Student: The target is a flavodoxin family protein from Nocardioides aquaticus.

Its sequence is: MSYAPDGRPLALVVVESMRGNTEAVAHVVAQALERVSYGVTLHEVGDPTMPTGRLDTDLVVVGAPTHAFSLTRPSARADAARHGASAAAVRTGLREWLSEVTPAHGRRVPLLAFDTRVQRARRLRGAAGPRACVLARHRGFAVHRRPGSFMVADNVGPLLGGELARAEIWVTTAVADLAPRPGRQHEPVAAAR

The starting minibinder is: PPLPPFPKLTPRQQEFLQRILTPDDDYDYDDDDDYYDYLSYDDDEDDFLDELWDYFEEEARNHPSIYPPSPDSFIDFLMEMLEDQGVPLPP

The two are predicted to dock like this:
């Protein structure tokens, strides 16, 4: 069973960020998940302690900035390194990490995705979130909700006003539908089983 | 100033770019998986976007007054490429 030591369900939040915008959204997402009783672990992608392989968590949330309607590739991240990005962030993005993980055997592991993108692209198709969802489904994660998308003014930011509040609402709404079928309401005090 | 020469697009590539550049005028509030599946694209299409970005980045470096290096300029670049090849622009 993948509960925290105190019986709370576990959420793994993994974020790719070059300029801090997507990371700011991830922090709000993590805080919102804690408020609804998840034990949350937050990693920037490329962190040496990041889980890989078979994931035995109750929820995965992934976030990435949109680059050319998709997830970044190493070349785009190498260009960002000239602006202070870490060496680990250059080598490993969300695209690469998703190729290294699967749900633990016999587990249904929900995955939610979000992205950031420039305001002009807000109604256009193609973004890091949808691409992450496609990759995660191919890995066997349970992906059934539209990704969140949060607007930045330009490629360095800032996030538009209200986007962090939208992120809190988005993740809170998304997880409200994840109740287990038998005994649909999983109360935190009852989680000791 | 004259636009730079664009790579020739196959009909499949033209259709893909039209699809990805068409605003979702029926977009709404819902989280329908059918809507999400409509937005997905395969690995070949993803590789094609990367090739177009590489081409755009080189053109932006050579012609910064036409294409400032930004995501907004990439969208304009793709729209101009479709127009140059006689492909109807999204409404």
């Amino acid at each position: 069973m993948s509960y925290a030591p105190d019986g709370r369900p576990l959420a793994l939040v993994v974020v790719e960020s070059m300029r801090g915008n997507t990371e700011a959204v991830a922090h709000v997402v993590a805080q919102a998940l804690e408020r609804v009783s998840y034990g949350v672990t937050l990693h920037e992608v490329g962190d040496p302690t990041m889980p890989t392989g078979r994931l035995d968590t109750d929820l995965v949330v992934v976030g990435a900035p949109t680059h050319a309607f998709s997830l970044t590739r190493p070349s785009a991240r190498a260009d960002a390194a000239r602006h202070g990005a870490s060496a680990a962030a250059v080598r490993t993005g969300l695209r690469e990490w998703l190729s290294e993980v699967t749900p633990a055997h016999g587990r249904r592991v929900p995955l939610l995705a979000f992205d950031t993108r420039v305001q002009r692209a807000r109604r256009l198709r193609g973004a890091a979130g949808p691409r992450a969802c496609v990759l995660a489904r191919h890995r066997g994660f349970a992906v059934h909700r539209r990704p969140g998308s949060f607007m930045v003014a330009d490629n360095v930011g800032p996030l538009l006003g209200g986007e962090l509040a939208r992120a809190e609402i988005w993740v809170t709404t998304a997880v409200a539908d994840l109740a287990p079928r038998p005994g649909r309401q999983h109360e935190p005090v009852a989680a000791a089983r | 100033p004259p636009l730079p020469p664009f790579p020739k697009l196959t009909p499949r590539q033209q259709e893909f770019l039209q699809r990805i550049l068409t605003p979702d005028d029926d977009y709404d509030y819902d989280d329908d998986d059918d809507y999400y599946d409509y937005l997905s694209y395969d690995d070949d299409e993803d590789d094609f976007l990367d090739e177009l970005w590489d081409y755009f980045e080189e053109e932006a470096r050579n012609h910064p007054s036409i294409y400032p290096p930004s995501p907004d300029s990439f969208i304009d670049f793709l729209m101009e490429m479709l127009e140059d090849q006689g492909v109807p622009l999204p409404p």

All structures and outcomes here are computational predictions, not experimental measurements.

What happens with Y36D, in the binder's second helix?

Tutor: It performs about the same as the starting design in silico. Tyr36 rests against the target's Cys133 and Arg137, whereas Asp36 finds no lasting partner. Binder Asp33 also loses its salt bridge to target Arg137, while binder Tyr35 picks up Cys133. The lost contacts seem dispensable here, and the starting design remains our template.

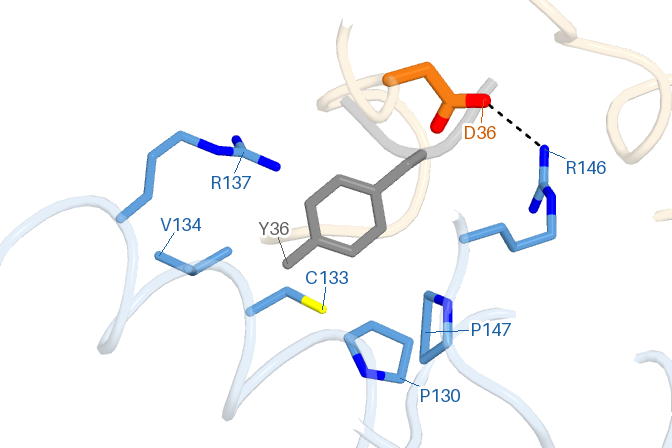
Y36D is shown with the old side chain in gray, the new one in orange, and target residues including Cys133 and Arg137 in blue. Here and below, any dashes link polar atoms that lie close in one sampled model; the description keeps to bonds found in a majority of the models.

Student: What about P71E, in the fourth helix?

Tutor: This variant outperforms the template in silico. Pro71 touches the target's Val118 and Asn155. Glu71 keeps the Val118 contact, hydrogen bonds to target His67 and the backbone of Ala68, and uses its own backbone to bond with Asn155. The gain plausibly comes from a carboxylate that reaches the target's loop and accepts hydrogen bonds, which proline's ring cannot do. P71E is carried forward.

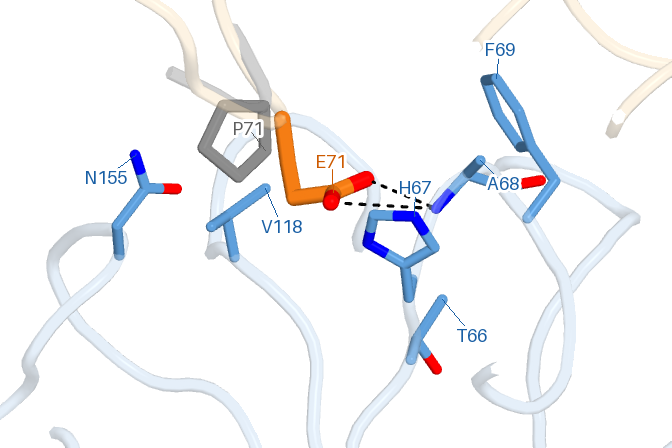
P71E is shown with target residues including His67, Ala68, Val118 and Asn155.

Student: How does I20L, in the first helix, compare?

Tutor: It comes out level with the template and is not kept. Isoleucine and leucine both lie against the target's Phe69. They are hydrophobic and equal in size, and this contact appears indifferent to where the side chain branches.

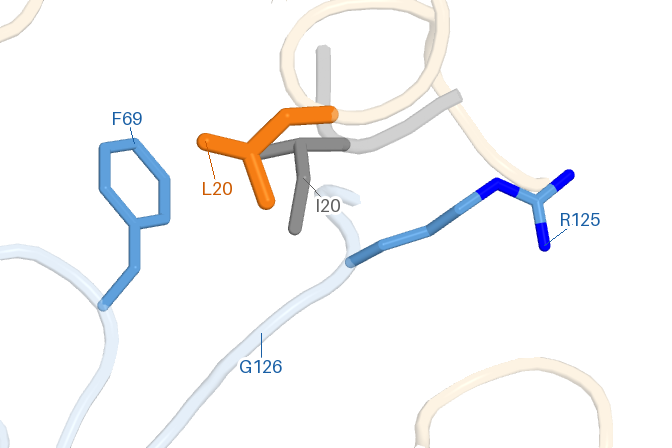
I20L appears beside target Phe69, Arg125 and Gly126.

Student: And F74Y, in the fourth helix?

Tutor: In silico, it underperforms the template. Tyr74 meets the target's Ala68 and Phe69 just as Phe74 does, so those contacts don't explain the drop, and changes elsewhere are mixed. One possibility is that the added hydroxyl sheds water in a nonpolar spot without gaining a hydrogen bond in return. Phe74 stays.

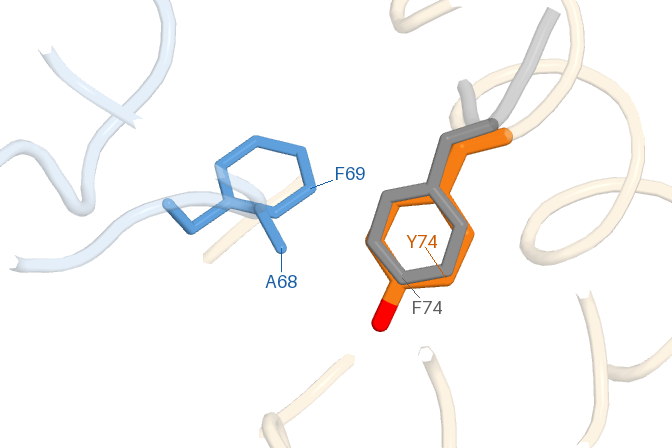
F74Y is drawn with target Ala68 and Phe69.

Student: What does D24V do in the loop after the first helix?

Tutor: The prediction hardly moves. Asp24 makes a backbone-to-backbone hydrogen bond with target Arg123 and leans on Arg125. Valine preserves both and adds contact with Arg123, although binder Asp25 loses its salt bridge to that arginine. A bond made through the main chain can survive a change of side chain, which may explain the tolerance. The template keeps Asp24.

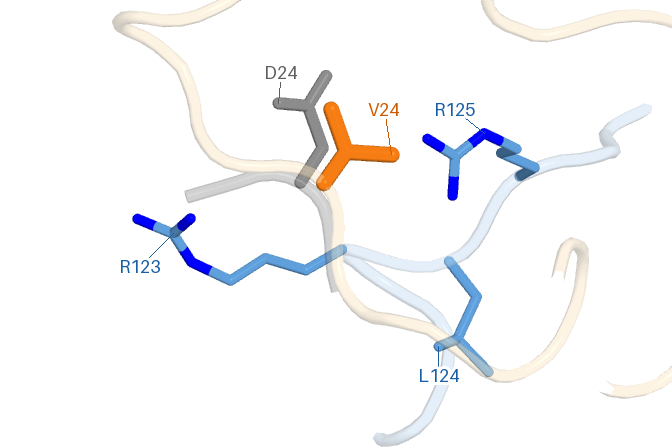
D24V is shown alongside target Arg123, Leu124 and Arg125.

Student: How does Y38V fare in the second helix?

Tutor: It roughly matches the template in silico and is set aside. Tyr38 only grazes the target's Arg125, and Val38 has no persistent contact, so there seems to be little to lose by removing the ring.

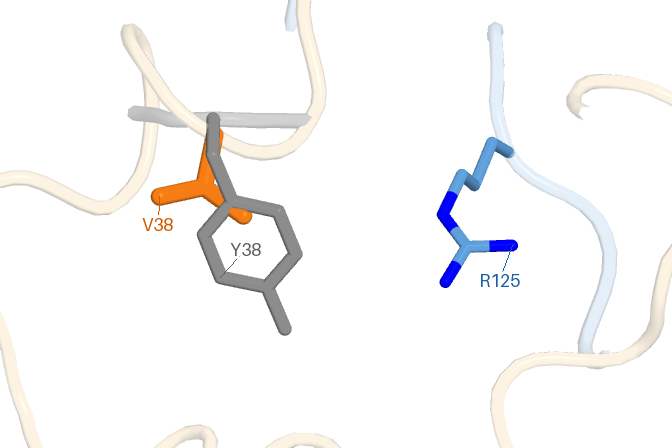
Y38V is pictured with target Arg125.

Student: Back at binder position 74, what about F74I?

Tutor: That variant underperforms by a wide margin in silico. Phe74 touches both Ala68 and Phe69 of the target, but Ile74 reaches only Ala68. Binder Leu21 gains a contact with Phe69, evidently without making up the difference. Taken with F74Y, this suggests that the site favors an aromatic ring with no polar tip, and Phe74 is retained.

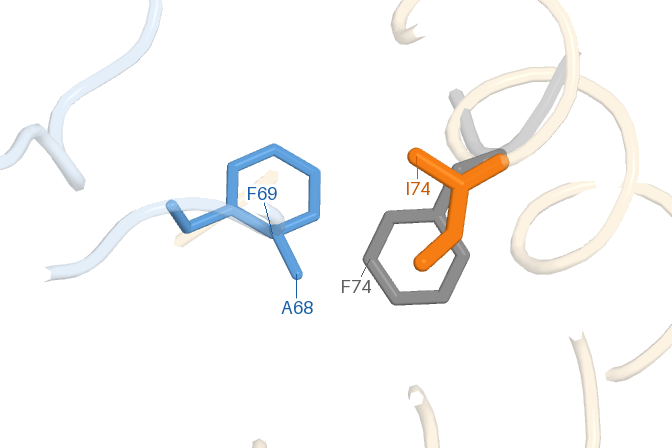
F74I appears with target Ala68 and Phe69.

Student: What comes of T22V, in the loop following the first helix?

Tutor: There is no clear computed change, so Thr22 stays. Its backbone hydrogen bonds to target Arg125, which Val22 merely brushes. Binder Arg19 also loses its backbone bond to that arginine, but binder Ile20 gains one, so this stretch may simply be trading contacts.

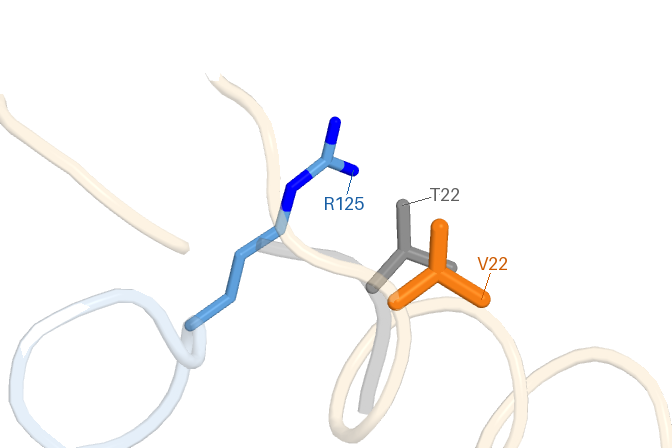
T22V is shown near target Arg125.

Student: And D42Y, in the loop before the third helix?

Tutor: It underperforms the template in silico and is dropped. Both Asp42 and Tyr42 make only glancing contact with the target's Arg131. The losses lie elsewhere: binder Tyr41 leaves Arg131, and binder Asp50 loses its salt bridge to target Arg73. A bulky ring may disturb how this loop positions its neighbors.

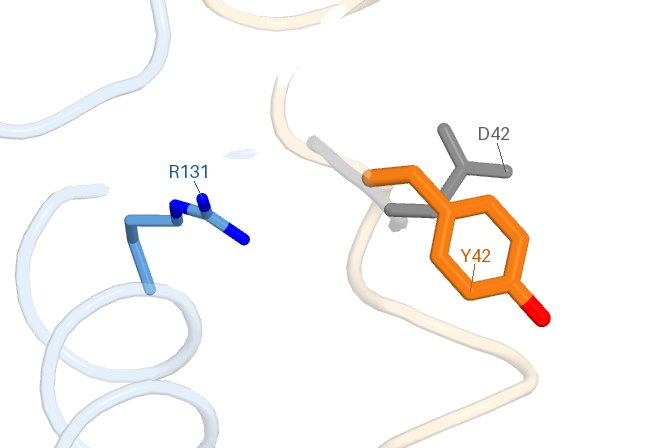
D42Y is drawn with target Arg131.

Student: What if the substitution there is D42N?

Tutor: Then the variant is on a par with the template in silico. Asn42 skims target Arg131 as aspartate does, and no other contacts shift. The two variants together suggest that a small polar side chain matters more here than negative charge. Asp42 remains.

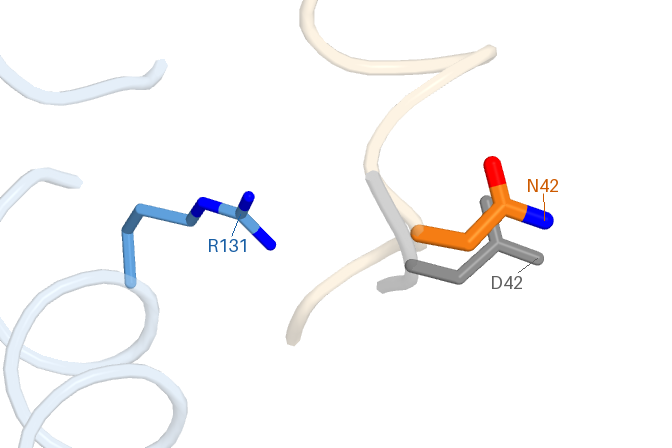
D42N is drawn with target Arg131.

Student: How does D72Y, in the fourth helix, turn out?

Tutor: The variant underperforms in silico. Asp72 sits against target Arg120 and hydrogen bonds to it through the backbone. Tyr72 keeps both interactions, touches target Val118 and bonds to the backbone of target Ala153, so its contacts don't account for the result. Removing a negative charge beside an arginine may cost more than the additions return. Asp72 is kept.

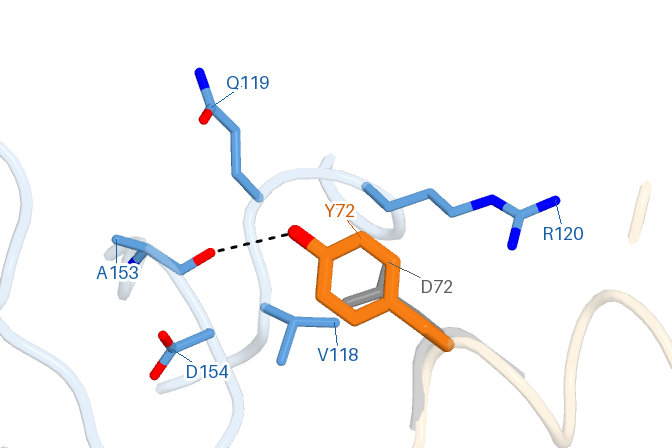
D72Y is shown among target residues including Val118, Arg120 and Ala153.

Student: What about L49R, in the third helix?

Tutor: It underperforms the template heavily in silico. Leu49 makes a nonpolar contact with the target's Phe69. Arg49 touches target Ala68, Phe69 and Ser70 and hydrogen bonds to the Ala68 backbone. However, binder Glu71 loses its hydrogen bond to target His67 as binder Trp53 gains one, and binder Arg19 and Thr22 lose their backbone bonds to target Arg125. A long, charged side chain probably fits poorly in this hydrophobic cluster and unsettles its surroundings. Leu49 stays.

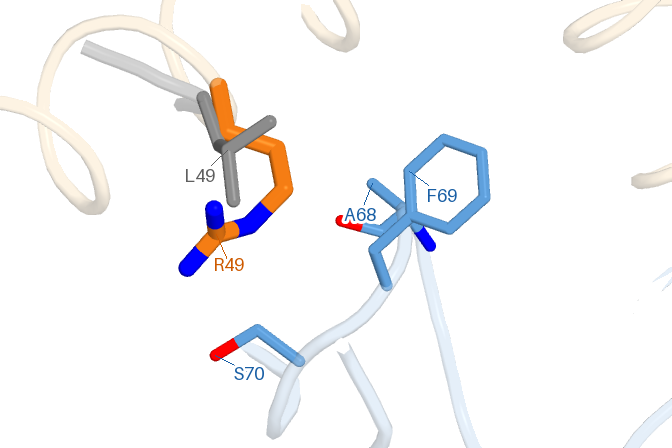
L49R appears beside target Ala68, Phe69 and Ser70.

Student: What is the effect of D76E, in the fourth helix?

Tutor: Predicted performance is essentially unchanged, and the template keeps Asp76. Either acid forms a salt bridge with the target's Arg120. The longer glutamate also lies along that arginine, with no apparent benefit.

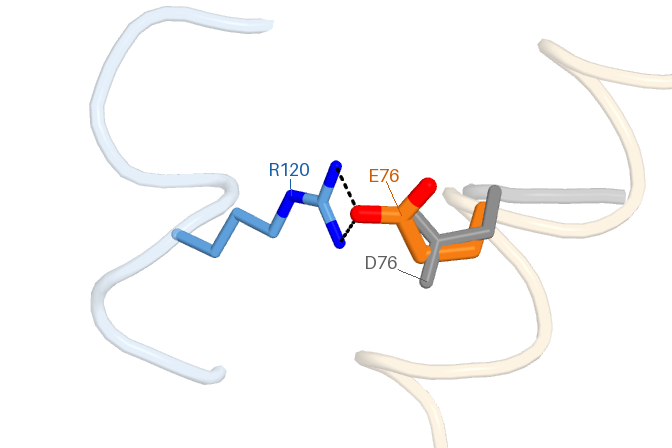
D76E is pictured with target Arg120.

Student: And D46E, in the third helix?

Tutor: In silico, this one outperforms the template. Asp46 already hydrogen bonds to the target's Ser70 and forms salt bridges with its Arg73, Arg95 and Arg131. Glu46 holds all of these and also nestles against Ser70. The extra methylene may let the carboxylate sit more comfortably among the arginines. Contacts shift elsewhere too, with binder Tyr36 gaining target Cys133 and Val143, so the cause may not be wholly local. D46E joins P71E in the template.

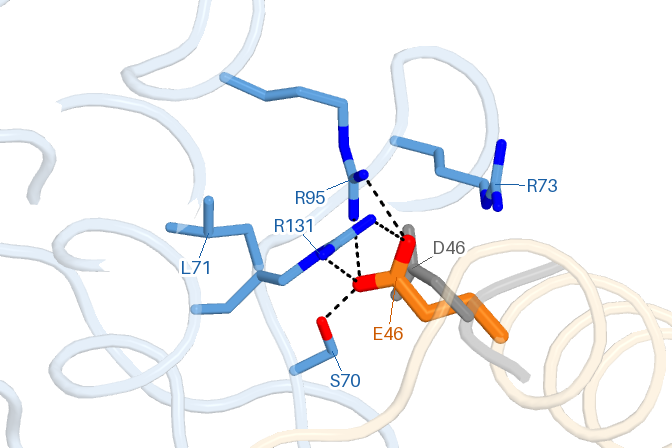
D46E is shown with target Ser70, Leu71, Arg73, Arg95 and Arg131.

Student: How does I75W do in the fourth helix?

Tutor: It severely underperforms the new template in silico. Ile75 rests on target Arg120, and Trp75 reaches Leu124 as well. Yet binder Glu71 loses its contact with target Val118, binder Glu46 its close fit against target Ser70, and binder Ser40 its contact with target Arg131. The large indole may be wedging the surfaces apart. Ile75 is retained.

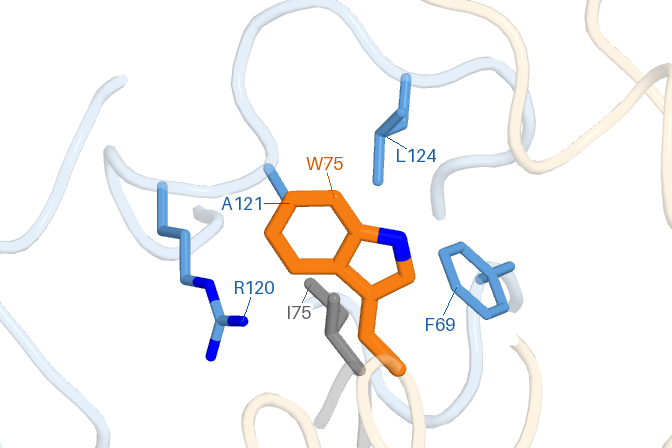
I75W appears with target Phe69, Arg120, Ala121 and Leu124.

Student: What happens with R19E, in the first helix?

Tutor: It about ties with the template in silico. Arg19 lies against the target's Arg125, placing like charges close together. Glu19 removes that pairing but forms no stable contact of its own. Relief from repulsion may offset the lost contact, or neither may matter much. Arg19 stays.

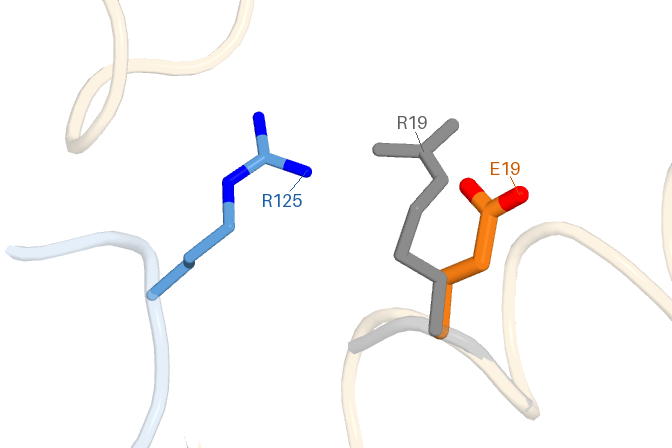
R19E is shown near target Arg125.

Student: And Y38V, now on the template carrying D46E?

Tutor: Again the computed result is about even, and the substitution is not adopted. This time both tyrosine and valine touch target Arg125, while binder Pro23 loses its contact with target Leu124. The ring appears unnecessary in either background.

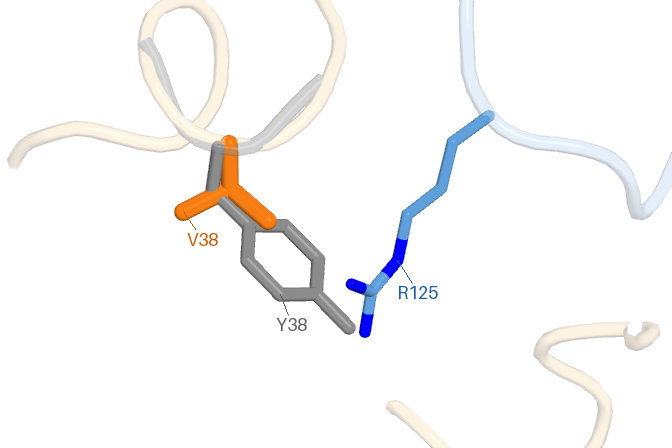
Y38V is drawn beside target Arg125.

Student: Which design is best overall?

Tutor: The one combining P71E and D46E, which far outperforms the starting design in silico and has a confidently predicted interface.

Its sequence is: PPLPPFPKLTPRQQEFLQRILTPDDDYDYDDDDDYYDYLSYDDDEEDFLDELWDYFEEEARNHPSIYPPSEDSFIDFLMEMLEDQGVPLPP

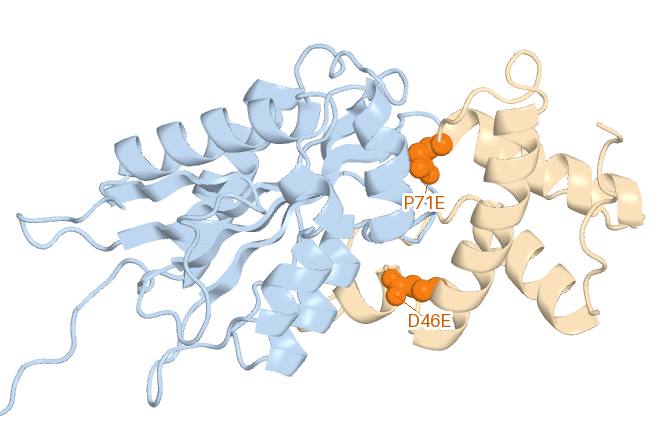
The whole final complex is shown with the target in pale blue, the binder in pale orange, and the substituted side chains, Glu46 and Glu71, as orange spheres.

Student: So what does this target want from a binder?

Tutor: The predictions favor a snug hydrophobic patch surrounded by well-placed acids. Binder Ile20, Leu49, Phe74 and Leu78 gather around the target's Phe69. Among the side chains tried, position 74 does best with phenylalanine and 49 with leucine, while 20 accepts isoleucine or leucine.

Around that patch, they favor glutamate at binder position 46, facing target Ser70, Arg73, Arg95 and Arg131, and at 71, reaching target His67 and the Ala68 backbone. Binder Asp43, Asp47 and Asp50 add salt bridges to the same arginine cluster. Beside target Arg120, binder position 72 prefers aspartate to tyrosine, and 76 takes either acid.

Binder positions 19, 22, 24, 36 and 38 tolerate the substitutions tried. The predictions argue against arginine at 49, removing or hydroxylating the ring at 74, and bulky aromatics at 42, 72 or 75, even where the new side chain touches more of the target.